Target, a G-D-S-L family lipolytic protein from Anaerococcus: MTKIICLGDSFTQGYLVEDKNYTRFLEKAGFLVRNLGVNGSTTEEMLARYKRFKVEEDDDILVVFGGTNDFLNGISAEFAYKNLKSILDMSNVSKKVLIIPSYVEEESIFPAYKMTNDKIDLLYEIFKEDLSHRKDTYMIDARKVQGRFIDGIHLASDFHEKLTEEILRIIND

Starting minibinder, 65 residues: MEEAEAIRIIREDFYFNQPALAPEVRRASDDQLRRLYRRMLSRFTPEEVAEILDRMAEEIRKAQR

Folding the sequences together gives this model.
């Protein structure tokens, strides 16, 4: 049974959607999932967490999904990129999937969301360039994955179902 | 669930469970939070809204432990 290591934040932990987030849908699709999602996690915290995680096998799959909390806290796209790049570089698994975060909803109650979305766009551009030089790493642009906002940050089960479909396309290719 | 209770749950969820937003949510008006609640009602079935609010309330209880 192929193991998928899911490294991320609240989207990965399943905040507000619990049994209907993408990690649970991957389990239902027949994969062994190691969920390394933590609510509120920055990419720096993700890197530290992955360094302490010492169990990966050559045919494992790594899914990395983070950055939103960095940007909500005013951290730069370049710093988030550095941490996410470090995770990708240290991992020796057969396939790696980098998920660029979905936007936060600018019609939300928080005026700072435009700056967050600008940084998500910049993170996408940096990784588009970096990943063009890699053969083992695939990108999912979750800015384009449709779903209903719950609270202006988190998306409902429809997003997670569609995100799962994108991950499975990569895995089954 | 009454609208006032829903607004209270949403405010506490942001305050306790979204720490990057805590300063802004402290200043957010009830009208701003009401608009978010009304968007939930327009996007989700009543059953789904109830589940969302129940999960928020559970996360608030966890954060207060």
């Amino acid at each position: 049974m192929t193991k998928i290591i899911c490294l991320g934040d609240s989207f990965t932990q399943g905040y507000l959607v619990e049994d209907k987030n993408y990690t649970r849908f991957l389990e239902k699709a027949g994969f062994l999932v190691r969920n390394l999602g933590v609510n509120g996690s920055t990419t720096e915290e993700m890197l530290a967490r992955y360094k302490r995680f010492k169990v990966e096998e050559d045919d494992d799959i790594l899914v990395v999904f983070g950055g939103t909390n960095d940007f909500l806290n005013g951290i730069s796209a370049e710093f988030a990129y550095k941490n996410l790049k470090s995770i990708l570089d240290m991992s020796n698994v057969s396939k790696k999937v980098l998920i660029i975060p979905s936007y936060v909803e600018e019609e939300s109650i928080f005026p700072a969301y435009k700056m967050t979305n600008d940084k998500i766009d910049l993170l996408y551009e940096i990784f588009k360039e970096d990943l063009s030089h890699r053969k083992d790493t695939y990108m999912i642009d979750a800015r384009k994955v449709q779903g209903r906002f719950i609270d202006g940050i988190h998306l409902a089960s429809d997003f997670h179902e569609k995100l799962t479909e994108e991950i499975l396309r990569i895995i089954n290719d | 669930m009454e609208e006032a209770e829903a607004i209270r749950i949403i405010r506490e969820d942001f305050y306790f469970n979204q720490p990057a937003l805590a300063p802004e949510v402290r200043r957010a008006s009830d009208d701003q939070l009401r608009r978010l609640y009304r968007r939930m009602l327009s996007r989700f079935t009543p059953e789904e809204v109830a589940e969302i609010l129940d999960r928020m309330a559970e996360e608030i209880r966890k954060a207060q432990r």

The target's site consists mostly of loops. One stretch carries Y15, L16 and E18, another sets acidic E105 and E107 beside hydrophobic I109, F110 and P111, and a third runs from R148 through I150 and D151 to A156. Its L72 and N73 are helical.

All structures and binding outcomes here are computed, and none has been measured. Each step alters the parent sequence, the best design so far, which changes only when a variant beats it. Below, residues belong to the binder unless marked as the target's.

## Step 1

Is binding diminished in the R43M, M56A variant?

Prediction: Yes, greatly. In helix 3, M43 still touches target R148 but loses arginine's salt bridge to target E105 and hydrogen bonds to target R148 and F149. In helix 4, A56 scarcely reaches target L16, where methionine rested. Either loss could matter.

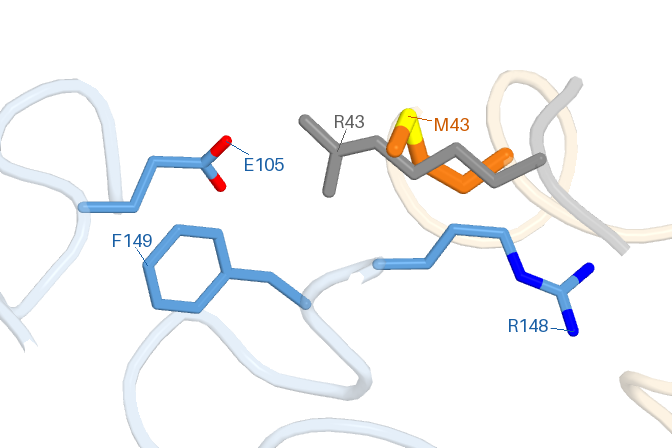
R43M, with the old side chain gray, the new one orange, and target E105, R148 and F149 blue. Here and below, any dashes link polar atoms that lie close in one sampled model; the text goes by what most predictions agree on, which may be fewer bonds.

## Step 2

In which direction do F14Y and R39N push binding?

Prediction: Downward. Y14 in helix 1 still lies against target F110 and D151 and adds a hydrogen bond to the latter's backbone. However, N17 loses its hydrogen bond to target Y15, and N39 gives up faint contact with the target's acidic loop, perhaps outweighing that gain.

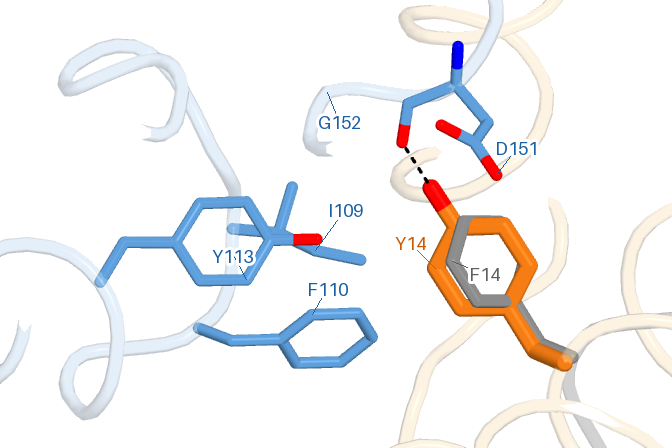
F14Y beside target F110 and D151.

## Step 3

Does the Q32E, R39K version bind better than the parent sequence?

Prediction: No, they are on par. In helix 3, E32 rests on target I109 as glutamine did. K39 gains a salt bridge to target E107, with no net benefit for the pair.

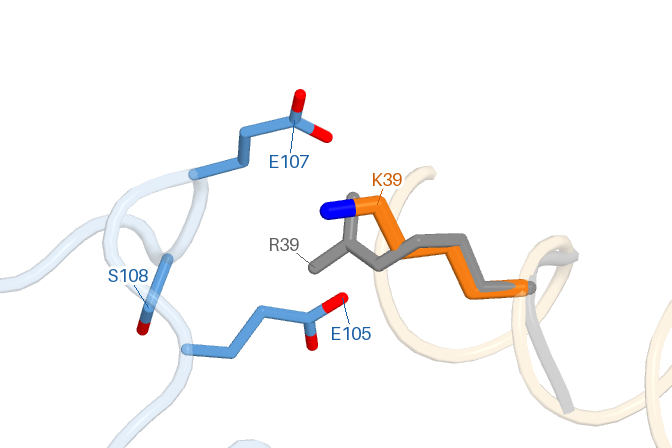
R39K near target E105, E107 and S108.

## Step 4

Do F14V and L36F diminish binding?

Prediction: Yes. V14 keeps target F110 but loses target D151, while F36 in helix 3 spreads onto target I109 and F110. Q18 gains hydrogen bonds, yet M40 leaves target I150, suggesting that the new ring disturbs nearby packing.

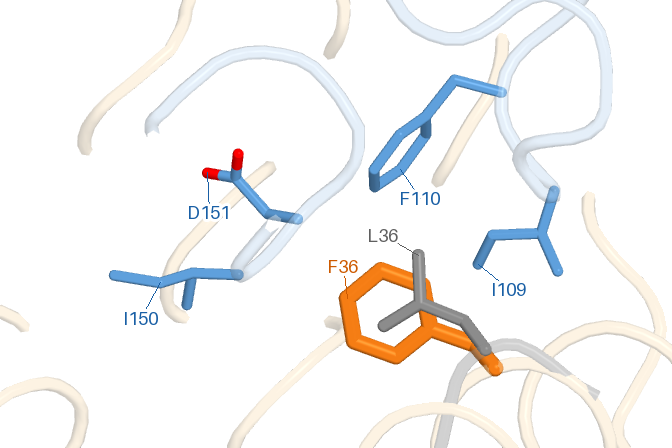
L36F with target I109, F110, I150 and D151.

## Step 5

Which way do D13A and Q32E move binding?

Prediction: Upward, and both substitutions enter the parent sequence. A13 in helix 1 gives up a hydrogen bond to target Y15 but removes a negative charge near target D151, plausibly easing repulsion. E32 stays on target I109, and Q18 gains a hydrogen bond to target H154. Neither substitution is tested alone.

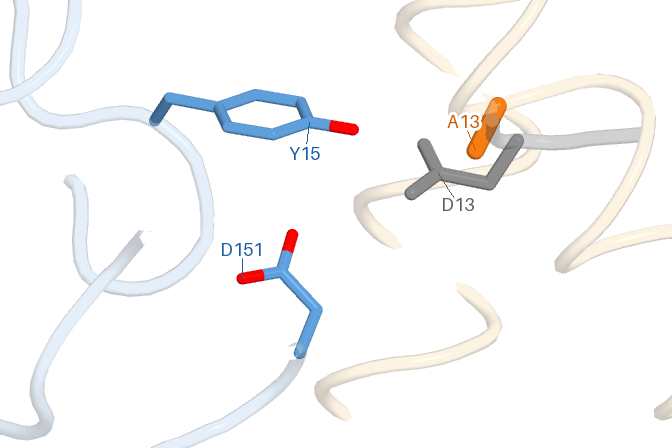
D13A near target Y15 and D151.

## Step 6

Is the Q18P, R55Y version a better binder than the parent sequence?

Prediction: No, a poorer one. Proline in the binder's loop loses glutamine's contacts with target I153 and H154. Y55 in helix 4 trades a salt bridge with target E18 for hydrogen bonds to the target backbone. A20 also leaves target L72 and N73.

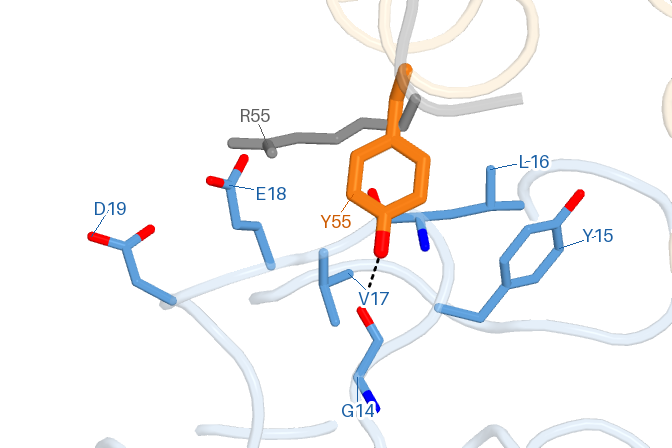
R55Y beside target G14, Y15, L16 and E18.

## Step 7

Is binding diminished with F14L and F44L?

Prediction: No, it is undiminished. L14 retains only target F110, and loop residue L44 keeps target R148 while losing target F149, I150 and A156. Leucine apparently supplies enough hydrophobic surface at both positions.

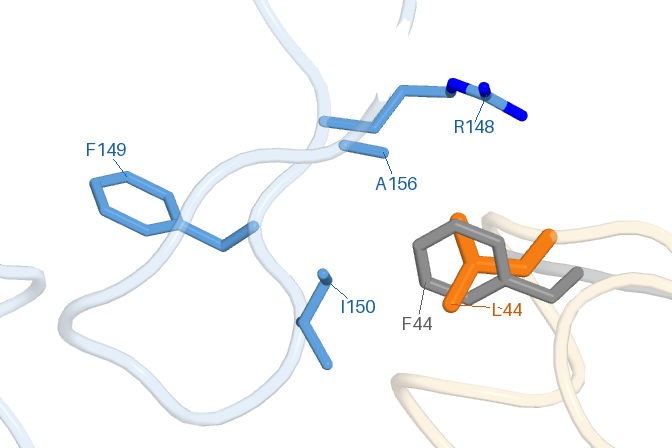
F44L with target R148, F149, I150 and A156.

## Step 8

In which direction do A20G and E48P push binding?

Prediction: Sharply downward. In the parent sequence, A20 touches target L72 and N73, and E48 pairs with target R148. The variant cannot be placed reliably, so its contacts are unknown. Glycine and proline may destabilize helices 2 and 4, respectively.

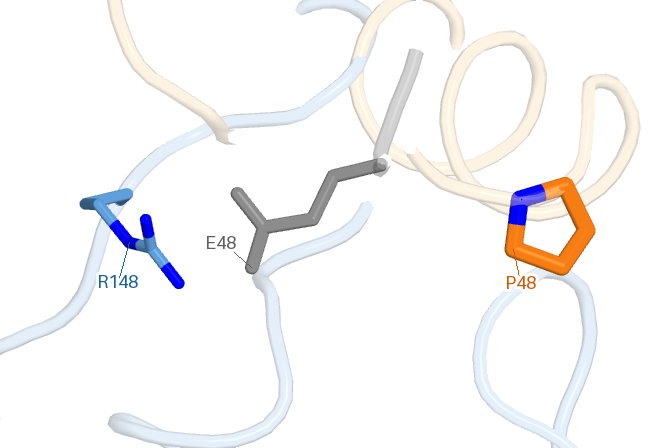
E48P near target R148, with the variant laid onto the parent's pose.

## Step 9

Does the E24Y, A50D version outbind the parent sequence?

Prediction: No, they are about level. Y24 in helix 2 lies on target P111 and A112, giving up target F110 and a hydrogen bond to the target backbone. Position 50 makes no lasting contact either way. E48 loses its salt bridge to target R148, which therefore seems dispensable.

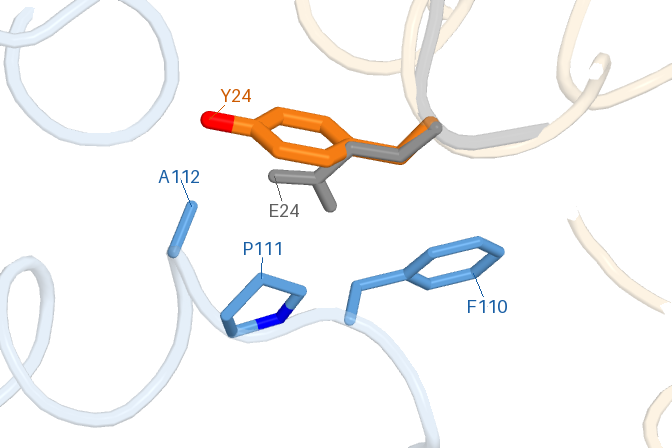
E24Y beside target F110, P111 and A112.

## Step 10

Is binding weakened in the A13V, L36R variant?

Prediction: Yes, severely. V13, like alanine, only grazes target Y15. R36 gains a salt bridge to target E107 and touches target F110, but both it and F14 lose target D151. A long, charged side chain may fit poorly here, although valine could share the blame.

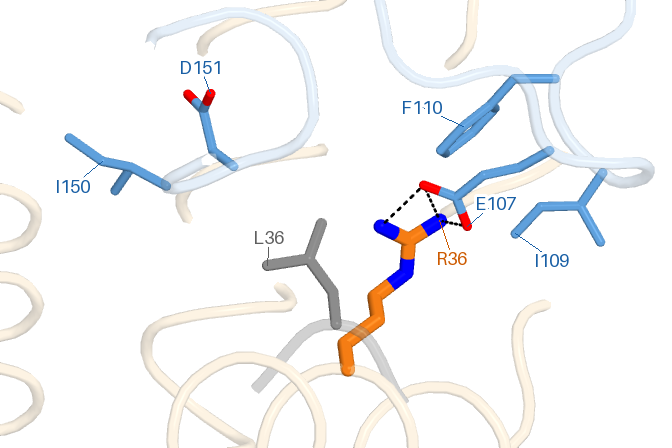
L36R among target E107, F110 and D151.

## Step 11

Which way do F44W and R55Y push binding?

Prediction: Steeply downward. W44 hydrogen-bonds to the backbone of target F149 but loses target I150, and Y55 cannot keep the salt bridge to target E18. As in step 6, A20 leaves target L72 and N73, hinting that added ring bulk shifts the binder.

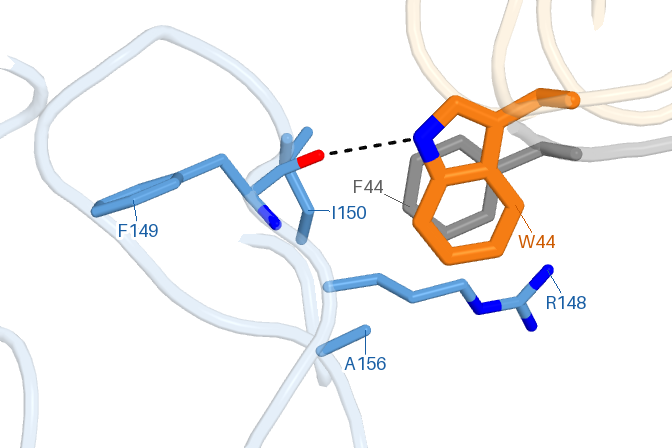
F44W with target R148, F149, I150 and A156.

## Step 12

Is the R55E, E59S version a better binder than the parent sequence?

Prediction: No, they are comparable. E55 puts a like charge near target E18, but hydrogen bonds to the backbone of target L16 and V17 may compensate. The shorter S59, also in helix 4, loses its hydrogen bond to target N39 and most contact with target Y15.

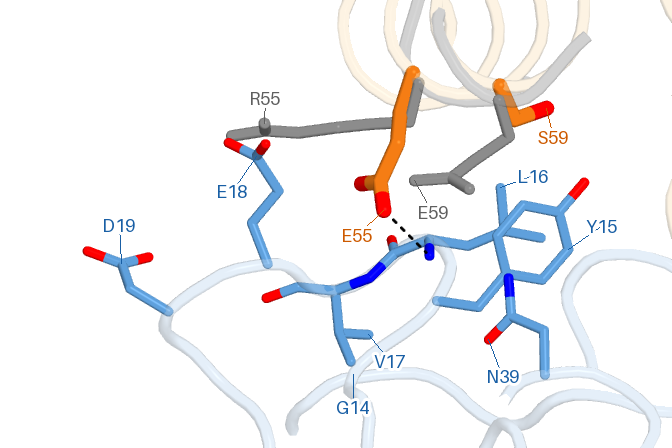
R55E and E59S near target Y15, L16, V17, E18 and N39.

## Step 13

Do A13L and V25T diminish binding?

Prediction: Yes, greatly. L13 still only brushes target Y15, and T25 in helix 2 loses valine's contact with target F110. Elsewhere, A20 leaves target L72 and M40 leaves target I150, so the damage may reflect a wider shift in fit.

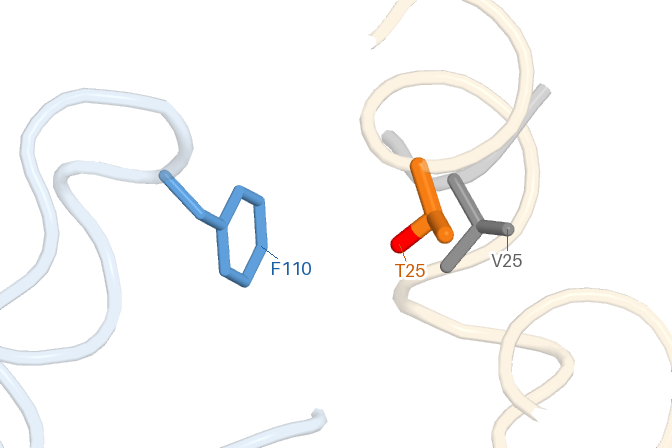
V25T beside target F110.

## Step 14

In which direction do Q18L and E32V move binding?

Prediction: Nowhere; it stays put. L18 loses target I153 and replaces a hydrogen bond to target H154 with nonpolar contact, while V32 stays on target I109. Both positions seem to tolerate a hydrophobic side chain.

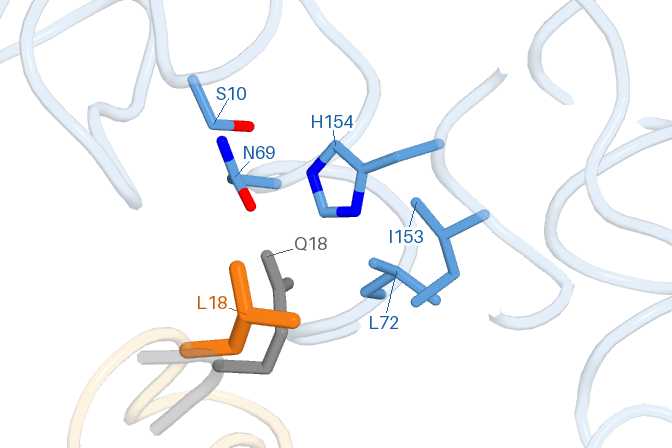
Q18L near target I153 and H154.

## Step 15

Does the V25S, R43K version bind better than the parent sequence?

Prediction: No, they are on par. K43 loses the salt bridge to target E105 but, unlike M43, keeps the hydrogen bonds to target R148 and F149, which may matter more. S25 loses target F110, so that loss alone is unlikely to explain step 13.

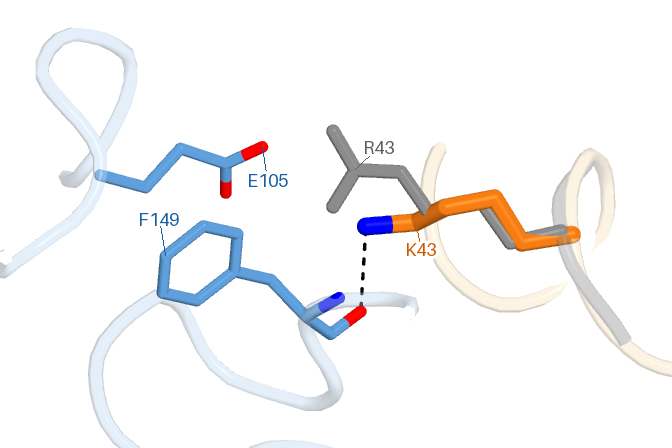
R43K with target E105 and F149.

## Step 16

Is binding diminished in the F14N, L36F variant?

Prediction: Yes. The small, polar N14 keeps target F110 but loses target D151, and F36 adds target I109. As in step 4, M40 leaves target I150, again consistent with crowding, though both steps also shrink residue 14.

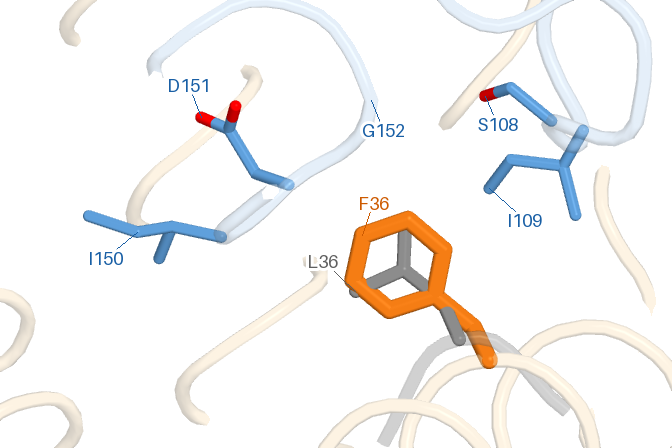
L36F beside target I109, I150 and D151.

## Step 17

Which way do L21K and E59D push binding?

Prediction: Downward. K21 in helix 2 swaps target Y113 for target L72 and brings a charge beside target F110, probably a poor match for that nonpolar ring. D59 loses the hydrogen bond to target N39, a loss tolerated in step 12. Q18 also loses its contacts with target I153 and H154.

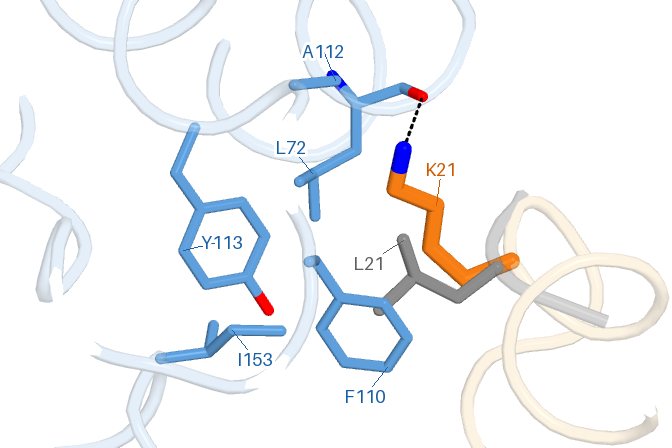
L21K among target L72, F110 and Y113.

## Step 18

Is the E24H, R39K version a better binder than the parent sequence?

Prediction: Yes, and both substitutions are carried forward. H24 keeps only target P111, K39 turns a glancing contact with target E107 into a salt bridge, and E32 gains a hydrogen bond to target S108. The same bridge brings no net gain in step 3, so the benefit may depend on H24 or the combination.

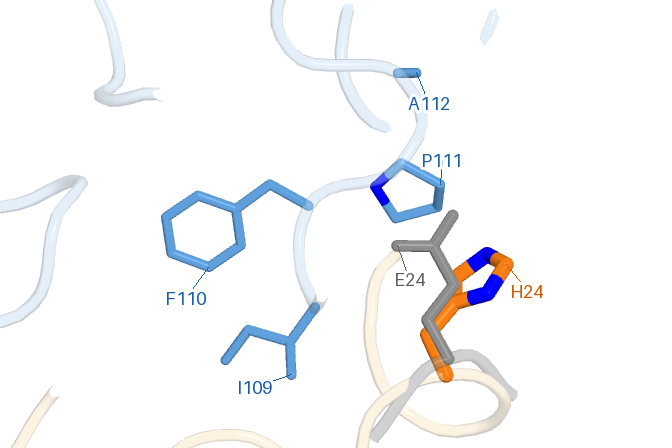
E24H beside target F110, P111 and A112.

## Step 19

Do F14G and M40W diminish binding?

Prediction: Yes, severely. W40 in helix 3 reaches well beyond target I150 and hydrogen-bonds to target E105. However, G14 abandons target I109, F110 and D151, and A20 leaves target L72 and N73. Tryptophan may fail to replace the missing ring, or may itself displace the binder.

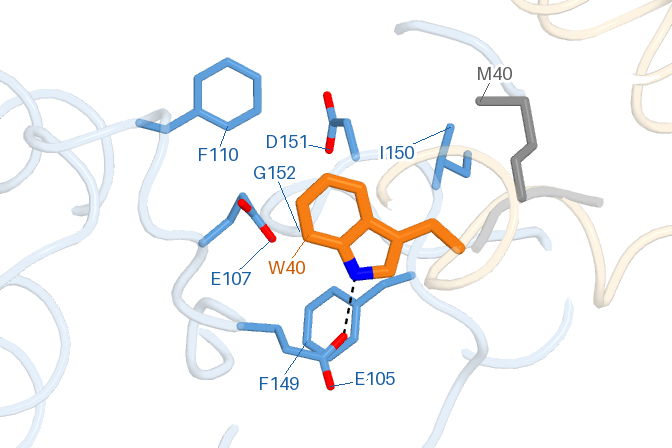
M40W among target E105, F110, I150 and D151.

## What the predictions favor

The best design carries D13A, E24H, Q32E and R39K, and is predicted to bind far better than the start: MEEAEAIRIIREAFYFNQPALAPHVRRASDDELRRLYRKMLSRFTPEEVAEILDRMAEEIRKAQR

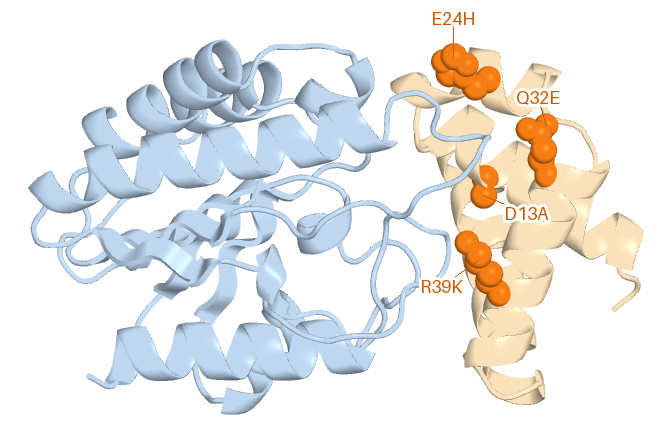
The final complex, with the target pale blue, the binder pale orange and substituted side chains as orange spheres.

The predictions favor hydrophobic side chains over target I109, F110 and I150, supplied by F14, L21, L36, M40, F44 and I52, with leucine tolerated at 14 and 44. Alongside these, small A20 meets target L72 and N73, and M56 covers target L16. Around the target's acidic residues they favor small, uncharged alanine at 13, lysine at 39 together with histidine at 24, and arginine or lysine at 43. Position 32 is permissive.

Because substitutions come in pairs, the warnings are inferences. The predictions disfavor larger side chains at 13, very small or polar ones at 14, charge at 21, phenylalanine or arginine at 36, tryptophan at 40 or 44, tyrosine at 55, and glycine or proline within helices. Extra contacts at one position seem of little use when they loosen the fit elsewhere.